Target: Protein-export chaperone SecB from Dyadobacter (possibly one domain of it): MASFRIKKVFLVESTFKLDPSVNPGESVEFTLEVVMTNRQTVDETMIISVEVNVNGFGADRIDLLQMAVRMDGLFDLESDLPGPNEDYLANVNAPAIIYPFIREHIASITAKSGIEAILLPPFNFVEQYQKMQERIDAEGEK
Starting binder, a minibinder: MSETEEKEIEIYDDDEDDEYFQQKLATPMLDIAAKYARKYGLIELDFEMDDDNNASLYLEFDNGTEAFIDLKKKGKGKFKLKVEIN

This is the structural model for those sequences.
């Protein structure tokens, strides 16, 4: 059973830059980068940050769209034990909660723009965490 | 004034014990939460999921509005999603 309490999810950074040469309603191809960080406060609250960077492009046009969105979430640690559970919370559970808020924000902003709105695809935080653990294990063998 | 909406949804995975499946179950609930948070300031979110893939989400907003979103398993890949706004 997975249970956690979050006190707040809030916007920290939102940047949007669209090349004025795009055609109205144009759909834009994009790449997605998801970056996660965390820090713990003195009152047993963990702050999990998720930053999503979107770079949009066309067939022979690069850098048509540049977006960066960062949101922070405040998570109560009292519902989880320290150690592996805390690391999993920071890298899987909390990012999975925050990401839909970023996805909604990006969809909302791009829907107001000159391009077809962008709805971010699902992101598998479990798989990303497993890849990170595999890399750490490989480095530790040296 | 309270409002209630219910619907059935399908969420499939070959392995329902897969940890990613739990993320897939939470996603439609959190997408709804994100839409309300655009309108109201979110001050609390409480998420729970049991071992039978039933989930509940409680939201409290800064204008006093509360939302209760429940996902209940009805069969393999079949879920009932309920949203109640008070």
């Amino acid at each position: 059973m997975a249970s956690f309490r979050i006190k707040k999810v809030f916007l920290v950074e939102s940047t949007f830059k669209l090349d004025p040469s795009v055609n109205p309603g144009e759909s834009v191809e994009f790449t997605l980068e998801v970056v996660m960080t965390n820090r713990q406060t003195v009152d047993e609250t963990m702050i999990i940050s998720v930053e999503v960077n979107v770079n949009g492009f066309g067939a022979d046009r690069i850098d048509l769209l540049q977006m960066a969105v960062r949101m922070d979430g405040l998570f109560d640690l009292e519902s989880d034990l320290p150690g592996p559970n805390e690391d999993y919370l920071a890298n899987v559970n909390a990012p999975a909660i925050i990401y839909p808020f970023i996805r909604e924000h990006i969809a909302s902003i791009t829907a107001k723009s000159g391009i077809e709105a962008i709805l971010l695809p699902p992101f598998n935080f479990v798989e990303q965490y497993q890849k990170m653990q595999e890399r750490i294990d490989a480095e530790g063998e040296k | 004034m309270s409002e209630t909406e219910e619907k059935e949804i399908e969420i499939y995975d070959d392995d329902e014990d897969d940890e990613y499946f739990q993320q897939k179950l939470a996603t439609p609930m959190l997408d709804i939460a994100a839409k309300y948070a655009r309108k109201y300031g979110l001050i609390e979110l409480d998420f729970e999921m049991d071992d039978d893939n039933n989930a509940s989400l409680y939201l409290e907003f800064d204008n006093g509005t509360e939302a209760f979103i429940d996902l209940k398993k009805k069969g393999k890949g079949k879920f009932k999603l309920k949203v109640e706004i008070n």

Both the structures and the outcomes below were computed; tighter or weaker binding means a predicted difference, not a measured affinity.

## Design 1: Tyr20 to Gln, Glu48 to Lys

Tyr20 to Gln and Glu48 to Lys were made together on the starting design. Compared with that design, the running best at this point, the variant was predicted to bind much more weakly. Tyr20, on the binder's first helix, had packed against target Asn124 and Val126. Glu48, on its second strand, had only skimmed target Ala2 and Ser3. The variant's modelled complex was too uncertain to show what replaced these contacts. Glutamine lacks tyrosine's aromatic ring, which may have cost packing, but the two edits were not separated. The starting design was kept.

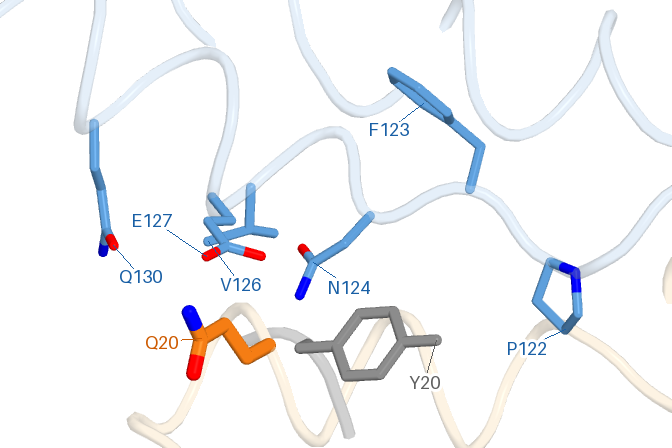
Tyr20 to Gln, with the old side chain in gray, the new one in orange and target residues including Asn124 and Val126 in blue. In every panel, a dashed line is a polar contact in that particular model; the description keeps to bonds found in a majority of the models.

## Design 2: Gln23 to Tyr, Leu45 to Trp

Gln23 to Tyr and Leu45 to Trp, summed up in a word, were worse, and by a large predicted margin. In the running best, helix residue Gln23 packed on target Ala96, and its side chain hydrogen-bonded to the backbone of target Phe123 and Phe125. Leu45, on the second strand, packed on target Ile6 and Phe101 and shared a backbone-to-backbone hydrogen bond with Ile6. No dependable placement was predicted for either new side chain. Both were much bulkier than the originals, which may have been hard to accommodate. The running best stayed unchanged.

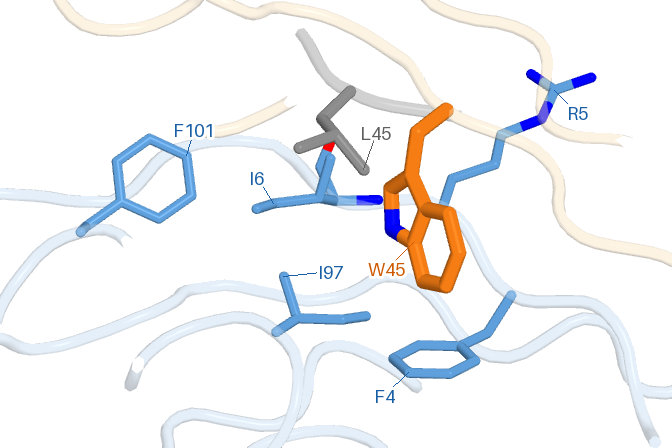
Leu45 to Trp, shown with target residues including Ile6, Ile97 and Phe101.

## Design 3: Glu19 to Asp, Phe47 to Leu

Given Glu19 to Asp and Phe47 to Leu, the model expected improved binding, by a plain margin. On the first helix, Glu19 had hydrogen-bonded to target Tyr88 and packed on Tyr88 and Val126. Asp19 kept the hydrogen bond and the Val126 packing but no longer packed on Tyr88. On the second strand, Phe47 had packed on target Phe4. Leu47 still did, and added packing on Ile97 and a backbone-to-backbone hydrogen bond with Phe4. The gains lay around residue 47, although the pair was never split. Both edits were carried forward.

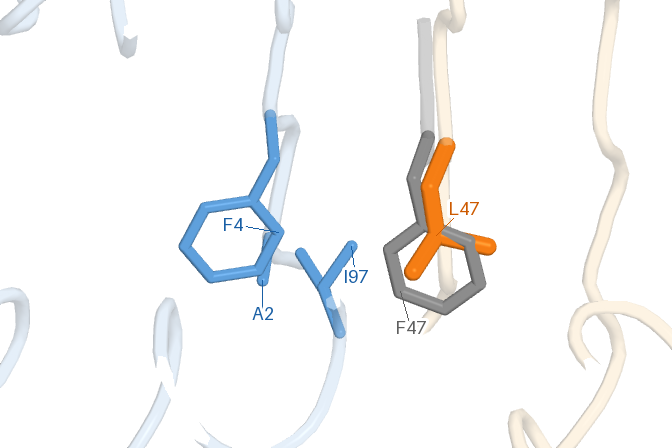
Phe47 to Leu, shown with target Ala2, Phe4 and Ile97.

## Design 4: Asp19 to Trp, Ala34 to Leu

Once Asp19 to Trp and Ala34 to Leu were made, the predicted interaction with the target was severely undermined. Asp19 had hydrogen-bonded to target Tyr88 and packed on Val126. Ala34, further along the same helix, had packed on target Phe101 and Glu104. The new complex was not modelled reliably enough to trace either replacement's contacts. Both edits added bulk on the helix face that met the target, a possible reason for the loss. Neither was kept, so Asp19 and Ala34 remained.

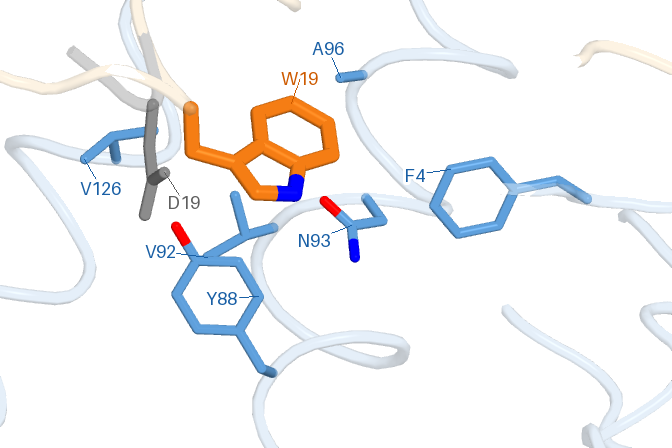
Asp19 to Trp, with the variant laid onto the earlier design's pose, near target Tyr88, Ala96 and Val126.

## Design 5: Asp19 to Tyr, Leu42 to Val

The predicted grip of the variant carrying Asp19 to Tyr and Leu42 to Val loosened relative to the running best, though not drastically. Tyr19 packed on target Tyr88, but the hydrogen bond to Tyr88 and the packing on Val126 were gone. Leu42, in a loop after the first helix, had packed on target Phe101; Val42 made only light contact with Lys7, Lys8, Val9 and Phe101. Valine's smaller side chain may have filled less space there, but the shares of the two edits could not be told apart. The running best was retained.

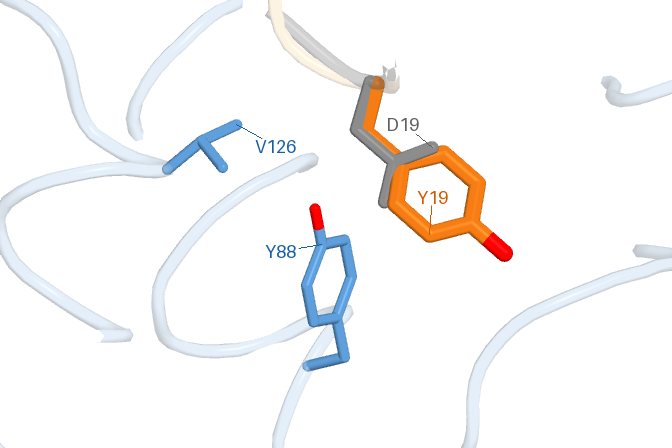
Asp19 to Tyr, shown with target Tyr88 and Val126.

## Design 6: Ala33 to Glu, Ile43 to Thr

So, the variant with Ala33 to Glu and Ile43 to Thr versus the running best: it was predicted to bind far more weakly. Neither original residue had been a major contact. Ala33, on the first helix, lightly touched target Phe101, and Ile43, on the second strand, did the same with target Ile6 and Lys7. The predicted complex gave no trustworthy view of the new contacts. Both edits made the binder more polar near nonpolar target side chains, which may have been unfavorable. Ala33 and Ile43 were retained.

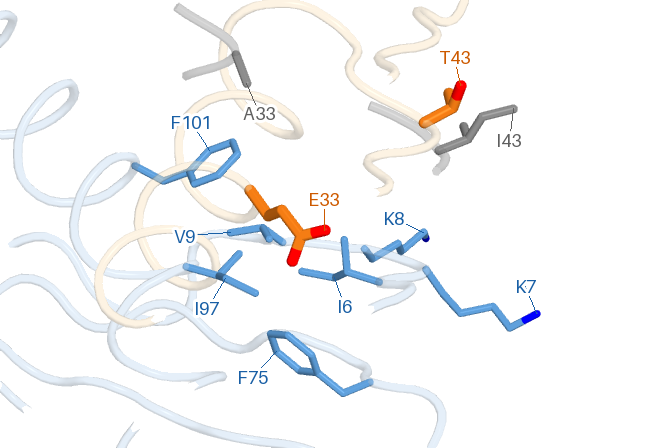
Ile43 to Thr and Ala33 to Glu, with the variant laid onto the earlier design's pose, near target Ile6, Lys7 and Phe101.

## Design 7: Ile32 to Phe, Leu45 to Val

For Ile32 to Phe and Leu45 to Val, the one-word summary was again worse, with a large predicted loss. Residue 32, on the first helix, had no steady target contact before or after. Val45 still packed on target Ile6 but lost Phe101, and its backbone hydrogen bond moved from Ile6 to Lys7. Elsewhere, Ala37 no longer packed on Phe101, and Leu47 lost its backbone hydrogen bond with target Phe4. Valine is smaller than leucine, which may explain the missing Phe101 contact at residue 45. Neither edit was carried forward.

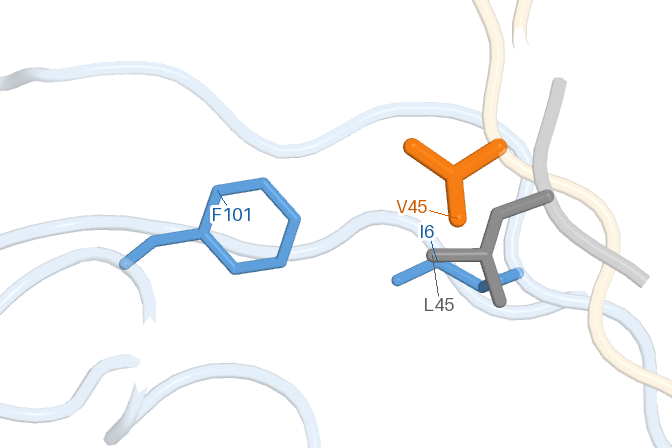
Leu45 to Val, shown with target Ile6 and Phe101.

## Design 8: Ala34 to Leu, Leu45 to Ala

Given Ala34 to Leu and Leu45 to Ala, the model expected greatly diminished binding. In the running best, these residues met target Phe101 from two sides of the binder's fold: Ala34 from the first helix, where it also packed on Glu104, and Leu45 from the second strand, where it also packed on Ile6. The variant's pose was too poorly defined to follow either contact. The edits enlarged one side chain and shrank the other, and the swap in size may have disturbed the fit around Phe101. The running best did not change.

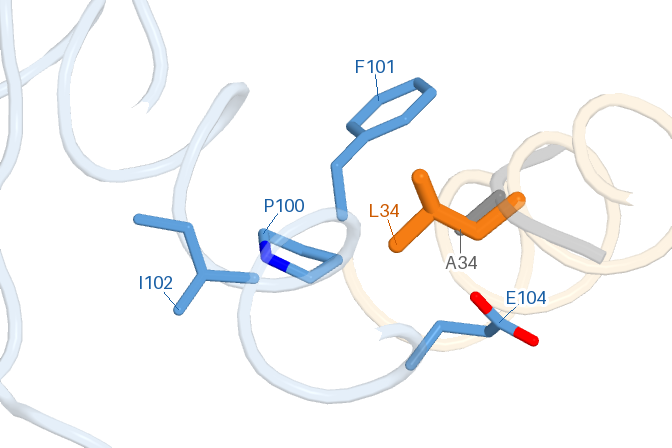
Ala34 to Leu, with the variant laid onto the earlier design's pose, near target Phe101 and Glu104.

## Design 9: Ala34 to Tyr, Leu47 to Ala

Once Ala34 to Tyr and Leu47 to Ala were made, the predicted interaction was badly undermined. Ala34 had packed on target Phe101 and Glu104. Leu47, on the second strand, had packed on target Phe4 and Ile97 while pairing with Phe4 through the backbone. With the new complex uncertain, none of these contacts could be confirmed. Alanine offers less nonpolar surface than leucine, so packing at residue 47 may have suffered, but the much larger Tyr34 was changed alongside it. Both edits were dropped.

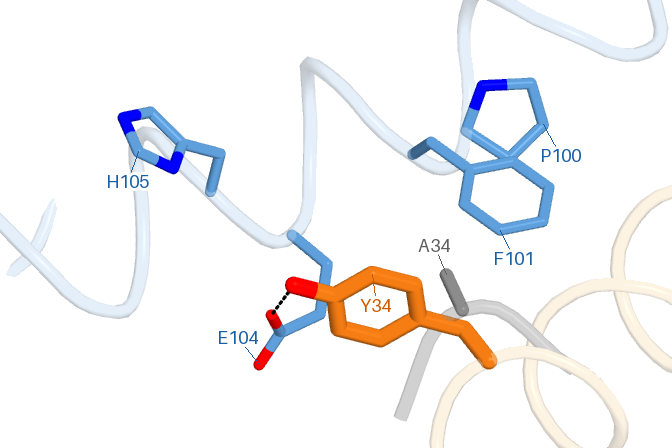
Ala34 to Tyr, shown with target Pro100, Phe101, Glu104 and His105.

## Design 10: Tyr20 to Thr, Asp51 to Met

The predicted grip of the variant with Tyr20 to Thr and Asp51 to Met loosened greatly. Tyr20 had packed on target Asn124; Thr20 only brushed Asn124 and Val126. In a loop beyond the second strand, the side chain of Asp51 had hydrogen-bonded to the backbone of target Met1, whereas Met51 touched that residue only lightly. The backbone hydrogen bonds from binder Leu47 to Phe4 and from binder Met49 to Ala2 also disappeared. Methionine's nonpolar side chain could not replace aspartate's hydrogen bond, a likely part of the loss. The running best kept Tyr20 and Asp51.

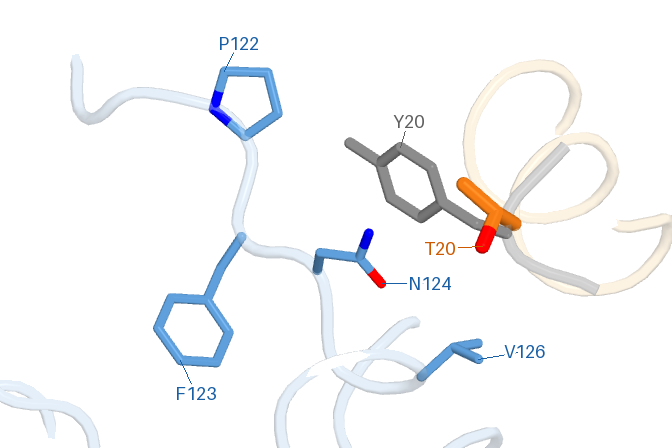
Tyr20 to Thr, shown with target Pro122, Phe123, Asn124 and Val126.

## Design 11: Thr27 to Ser, Leu59 to Ala

So, the variant with Thr27 to Ser and Leu59 to Ala versus the running best: it was predicted to bind much more tightly. Thr27, on the first helix, had merely touched target Arg103; Ser27 hydrogen-bonded to it. Residue 59, on the third strand, had no steady target contact in either design. Elsewhere, Asp17 gained a hydrogen bond to target Gln130, Arg38 packed on Ser108, and Leu42 packed on Val9. Serine is smaller than threonine but keeps the hydroxyl, which may have suited the site near Arg103. The contribution of Leu59 to Ala remained unknown. Both edits entered the running best.

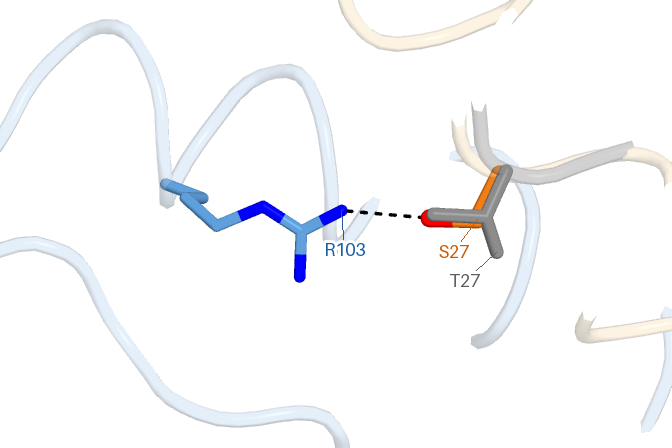
Thr27 to Ser, shown with target Arg103.

## Design 12: Asp17 to Asn, Ala55 to Val

For Asp17 to Asn and Ala55 to Val, the word was neutral: predicted binding was about the same. Asp17, in the loop before the first helix, had packed on target Val126 and hydrogen-bonded to Gln130. Asn17 had no steady contact with the target. Residue 55, on the third strand, had none before or after. The contacts therefore do not explain why the loss at residue 17 carried no visible cost; it may have mattered little, or the other edit may have offset it. The running best stayed in place, with Asp17 and Ala55.

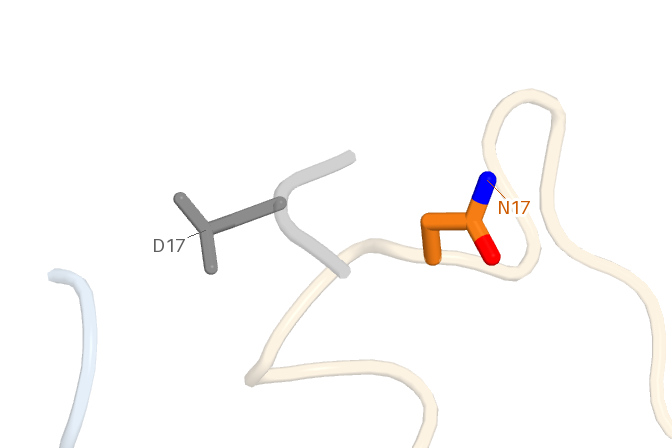
Asp17 to Asn, with the old binder laid onto the new pose and no target residue close enough to be drawn.

## Design 13: Asp17 to Thr, Tyr20 to His

Given Asp17 to Thr and Tyr20 to His, the model expected diminished binding, by a plain margin. Thr17 lost the contacts with target Val126 and Gln130. His20 retained the packing on target Asn124 and Val126 and even added a hydrogen bond to Asn124. Nearby, however, Gln23 lost its side-chain hydrogen bond to the backbone of target Phe123. Design 12 had lost the same residue 17 contacts without a clear penalty, so those alone do not readily account for this result. The edits were not carried forward.

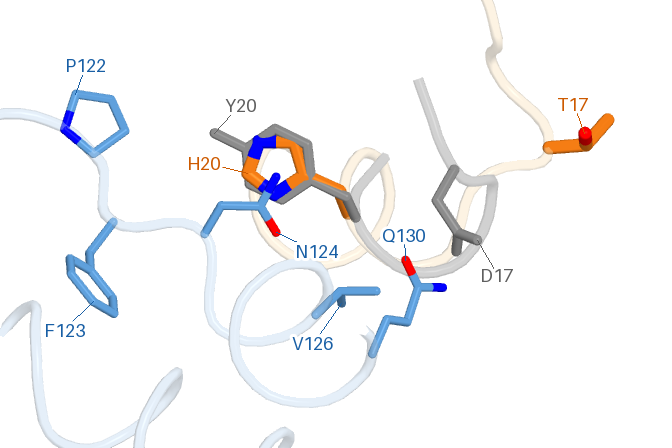
Tyr20 to His and Asp17 to Thr, shown with target residues including Phe123, Asn124, Val126 and Gln130.

## Design 14: Ser27 to Ala, Ala34 to Met

Once Ser27 to Ala and Ala34 to Met were made, the predicted interaction was heavily undermined. Ser27 had hydrogen-bonded to target Arg103, and Ala34 had packed on target Phe101 and Glu104. The variant's arrangement on the target was not predicted with enough certainty to describe new contacts. Alanine has no hydroxyl, so its side chain could not have kept the bond to Arg103; how much that mattered beside the larger Met34 was not resolved. Ser27 and Ala34 were kept.

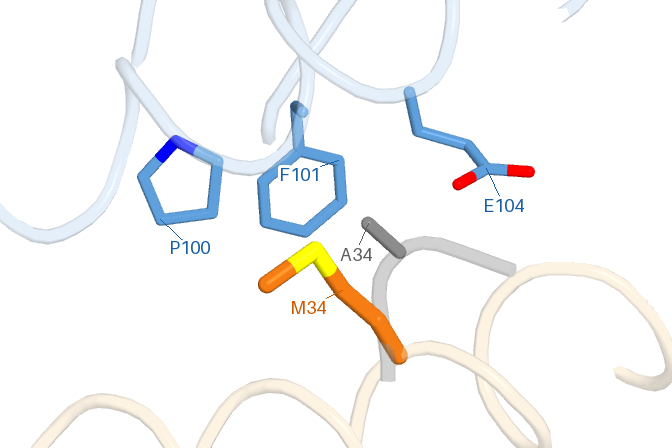
Ala34 to Met, shown with target Pro100, Phe101 and Glu104.

## Design 15: Leu45 to Arg, Glu48 to Gln

The predicted grip of the variant with Leu45 to Arg and Glu48 to Gln loosened by a large margin. Leu45 had packed on target Ile6 and Phe101 and joined Ile6 through a backbone hydrogen bond. Glu48, further along the same strand, had packed on target Ser3. The complex was again modelled too loosely to assign contacts to the new residues. Arginine brought a positive charge to a place where leucine had met nonpolar side chains, a plausible source of the loss. The running best was left as it was.

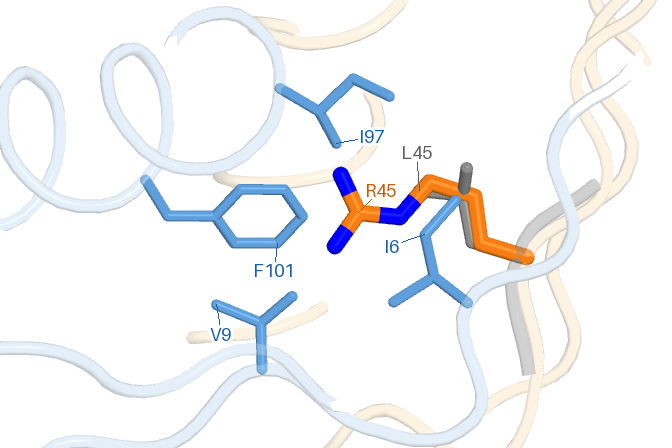
Leu45 to Arg, with the variant laid onto the earlier design's pose, near target Ile6, Val9, Ile97 and Phe101.

## Design 16: Asp17 to His, Asp19 to Phe

So, the variant with Asp17 to His and Asp19 to Phe versus the running best: it was predicted to bind much more weakly. His17 had no steady target contact. Phe19 packed on target Tyr88 and Val126 but lost the hydrogen bond that Asp19 had made to Tyr88. Farther away, Leu42 no longer packed on target Val9, nor Leu47 on Phe4. Phenylalanine has no polar group in its side chain, so added packing may not have compensated for the missing hydrogen bond. Both aspartates stayed in the running best.

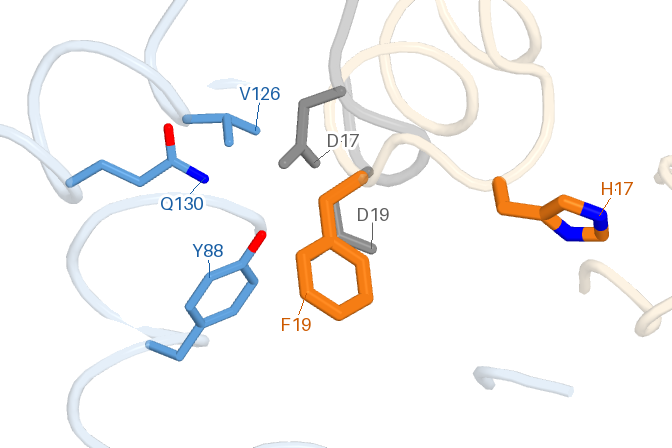
Asp19 to Phe and Asp17 to His, shown with target Tyr88, Val126 and Gln130.

## Design 17: Lys24 to Leu, Asp46 to Glu

Summed up in a word, Lys24 to Leu and Asp46 to Glu were neutral, with predicted binding about the same. Lys24, on the first helix, had no steady target contact, and Leu24 only grazed target Pro122. On the second strand, Asp46 had formed a salt bridge with target Arg5. Glu46 preserved it and also packed on Arg5, as did neighboring Glu44. Against these gains, Asp17 lost its hydrogen bond to Gln130 and Leu42 its packing on Val9. Aspartate and glutamate share a negative charge, consistent with the retained salt bridge. The running best was unchanged.

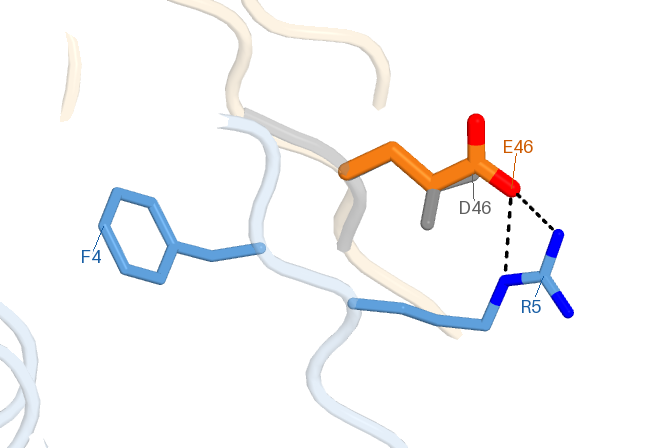
Asp46 to Glu, shown with target Phe4 and Arg5.

## Design 18: Ala34 to Gly, Leu45 to Ala

Given Ala34 to Gly and Leu45 to Ala, the model expected greatly diminished binding. Gly34 only grazed target Phe101 and Glu104, where Ala34 had packed. Ala45 kept its backbone hydrogen bond with target Ile6 and its packing there, but lost Phe101. Asp19 also stopped packing on target Val126. Both edits removed nonpolar surface near Phe101, which probably weakened the packing, even with the strand pairing at residue 45 intact. Neither edit was adopted.

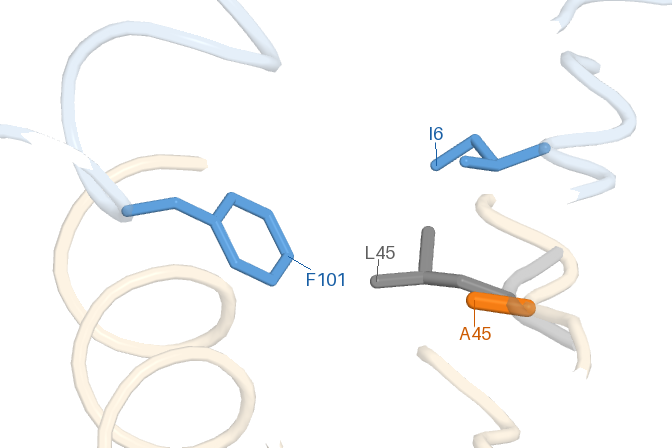
Leu45 to Ala, shown with target Ile6 and Phe101.

## Design 19: Asp17 to Glu, Leu45 to Glu

Once Asp17 to Glu and Leu45 to Glu were made, the predicted interaction was strongly undermined. Glu17 lost the contacts with target Val126 and Gln130. Glu45 still packed on target Ile6 and Phe101 but lost the backbone hydrogen bond with Ile6. Leu47 lost both its packing on and its backbone bond with target Phe4, and Met49 lost its backbone bond with Ala2. A negative charge among nonpolar neighbors may have unsettled this strand. The edits were rejected.

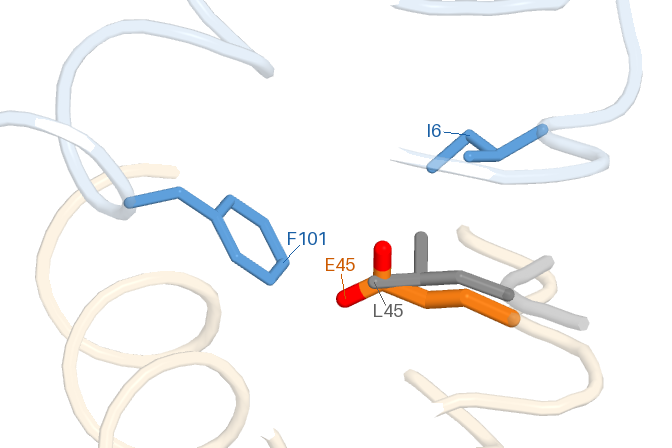
Leu45 to Glu, shown with target Ile6 and Phe101.

## Final design

The overall best was design 11, predicted to bind far more tightly than the start. It carried Glu19 to Asp, Thr27 to Ser, Phe47 to Leu and Leu59 to Ala.

Final binder: MSETEEKEIEIYDDDEDDDYFQQKLASPMLDIAAKYARKYGLIELDLEMDDDNNASLYAEFDNGTEAFIDLKKKGKGKFKLKVEIN

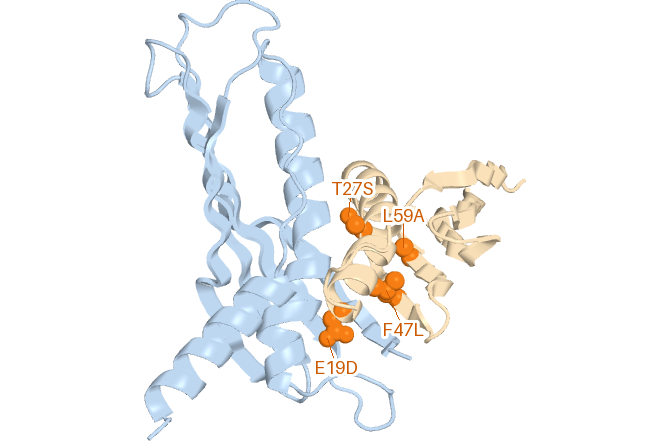
The whole final complex, with the target in pale blue, the binder in pale orange and the side chains that differ from the start as orange spheres.

## What this target wants from a binder

The predictions favor a binder that lays one helix and one strand against SecB. On the strand, leucine at residue 45 is the best-supported choice: it meets target Ile6 and Phe101, and larger, smaller and charged replacements all accompanied large losses, though always beside another edit. Leucine at residue 47 suits target Phe4 and Ile97. Backbone pairing with target Ala2, Phe4 and Ile6 is worth preserving, but design 18 suggests that keeping it at residue 45 is not enough.

On the helix, alanine is favored at residue 34, against target Phe101 and Glu104. Glycine and several larger residues there all came with large losses, but never alone. Aspartate at residue 19 supplies a hydrogen bond to target Tyr88 that none of the aromatic replacements was seen to keep. Serine at residue 27 can bond to target Arg103, and tyrosine at residue 20 remains the safest choice near Asn124 and Val126.

Charge should complement the target: an acidic residue at 46 faces Arg5, with aspartate and glutamate apparently interchangeable, while Asp31 pairs with Arg103 and Arg38 with Glu104. The last two pairs were never tested by an edit. Residue 17 looks more forgiving, since losing its contacts did not always carry a predicted cost.

The predictions advise against charge at residue 45, bulk at residue 34 and loss of the polar group at residue 19. Because edits came in pairs, these are leanings, best checked one change at a time.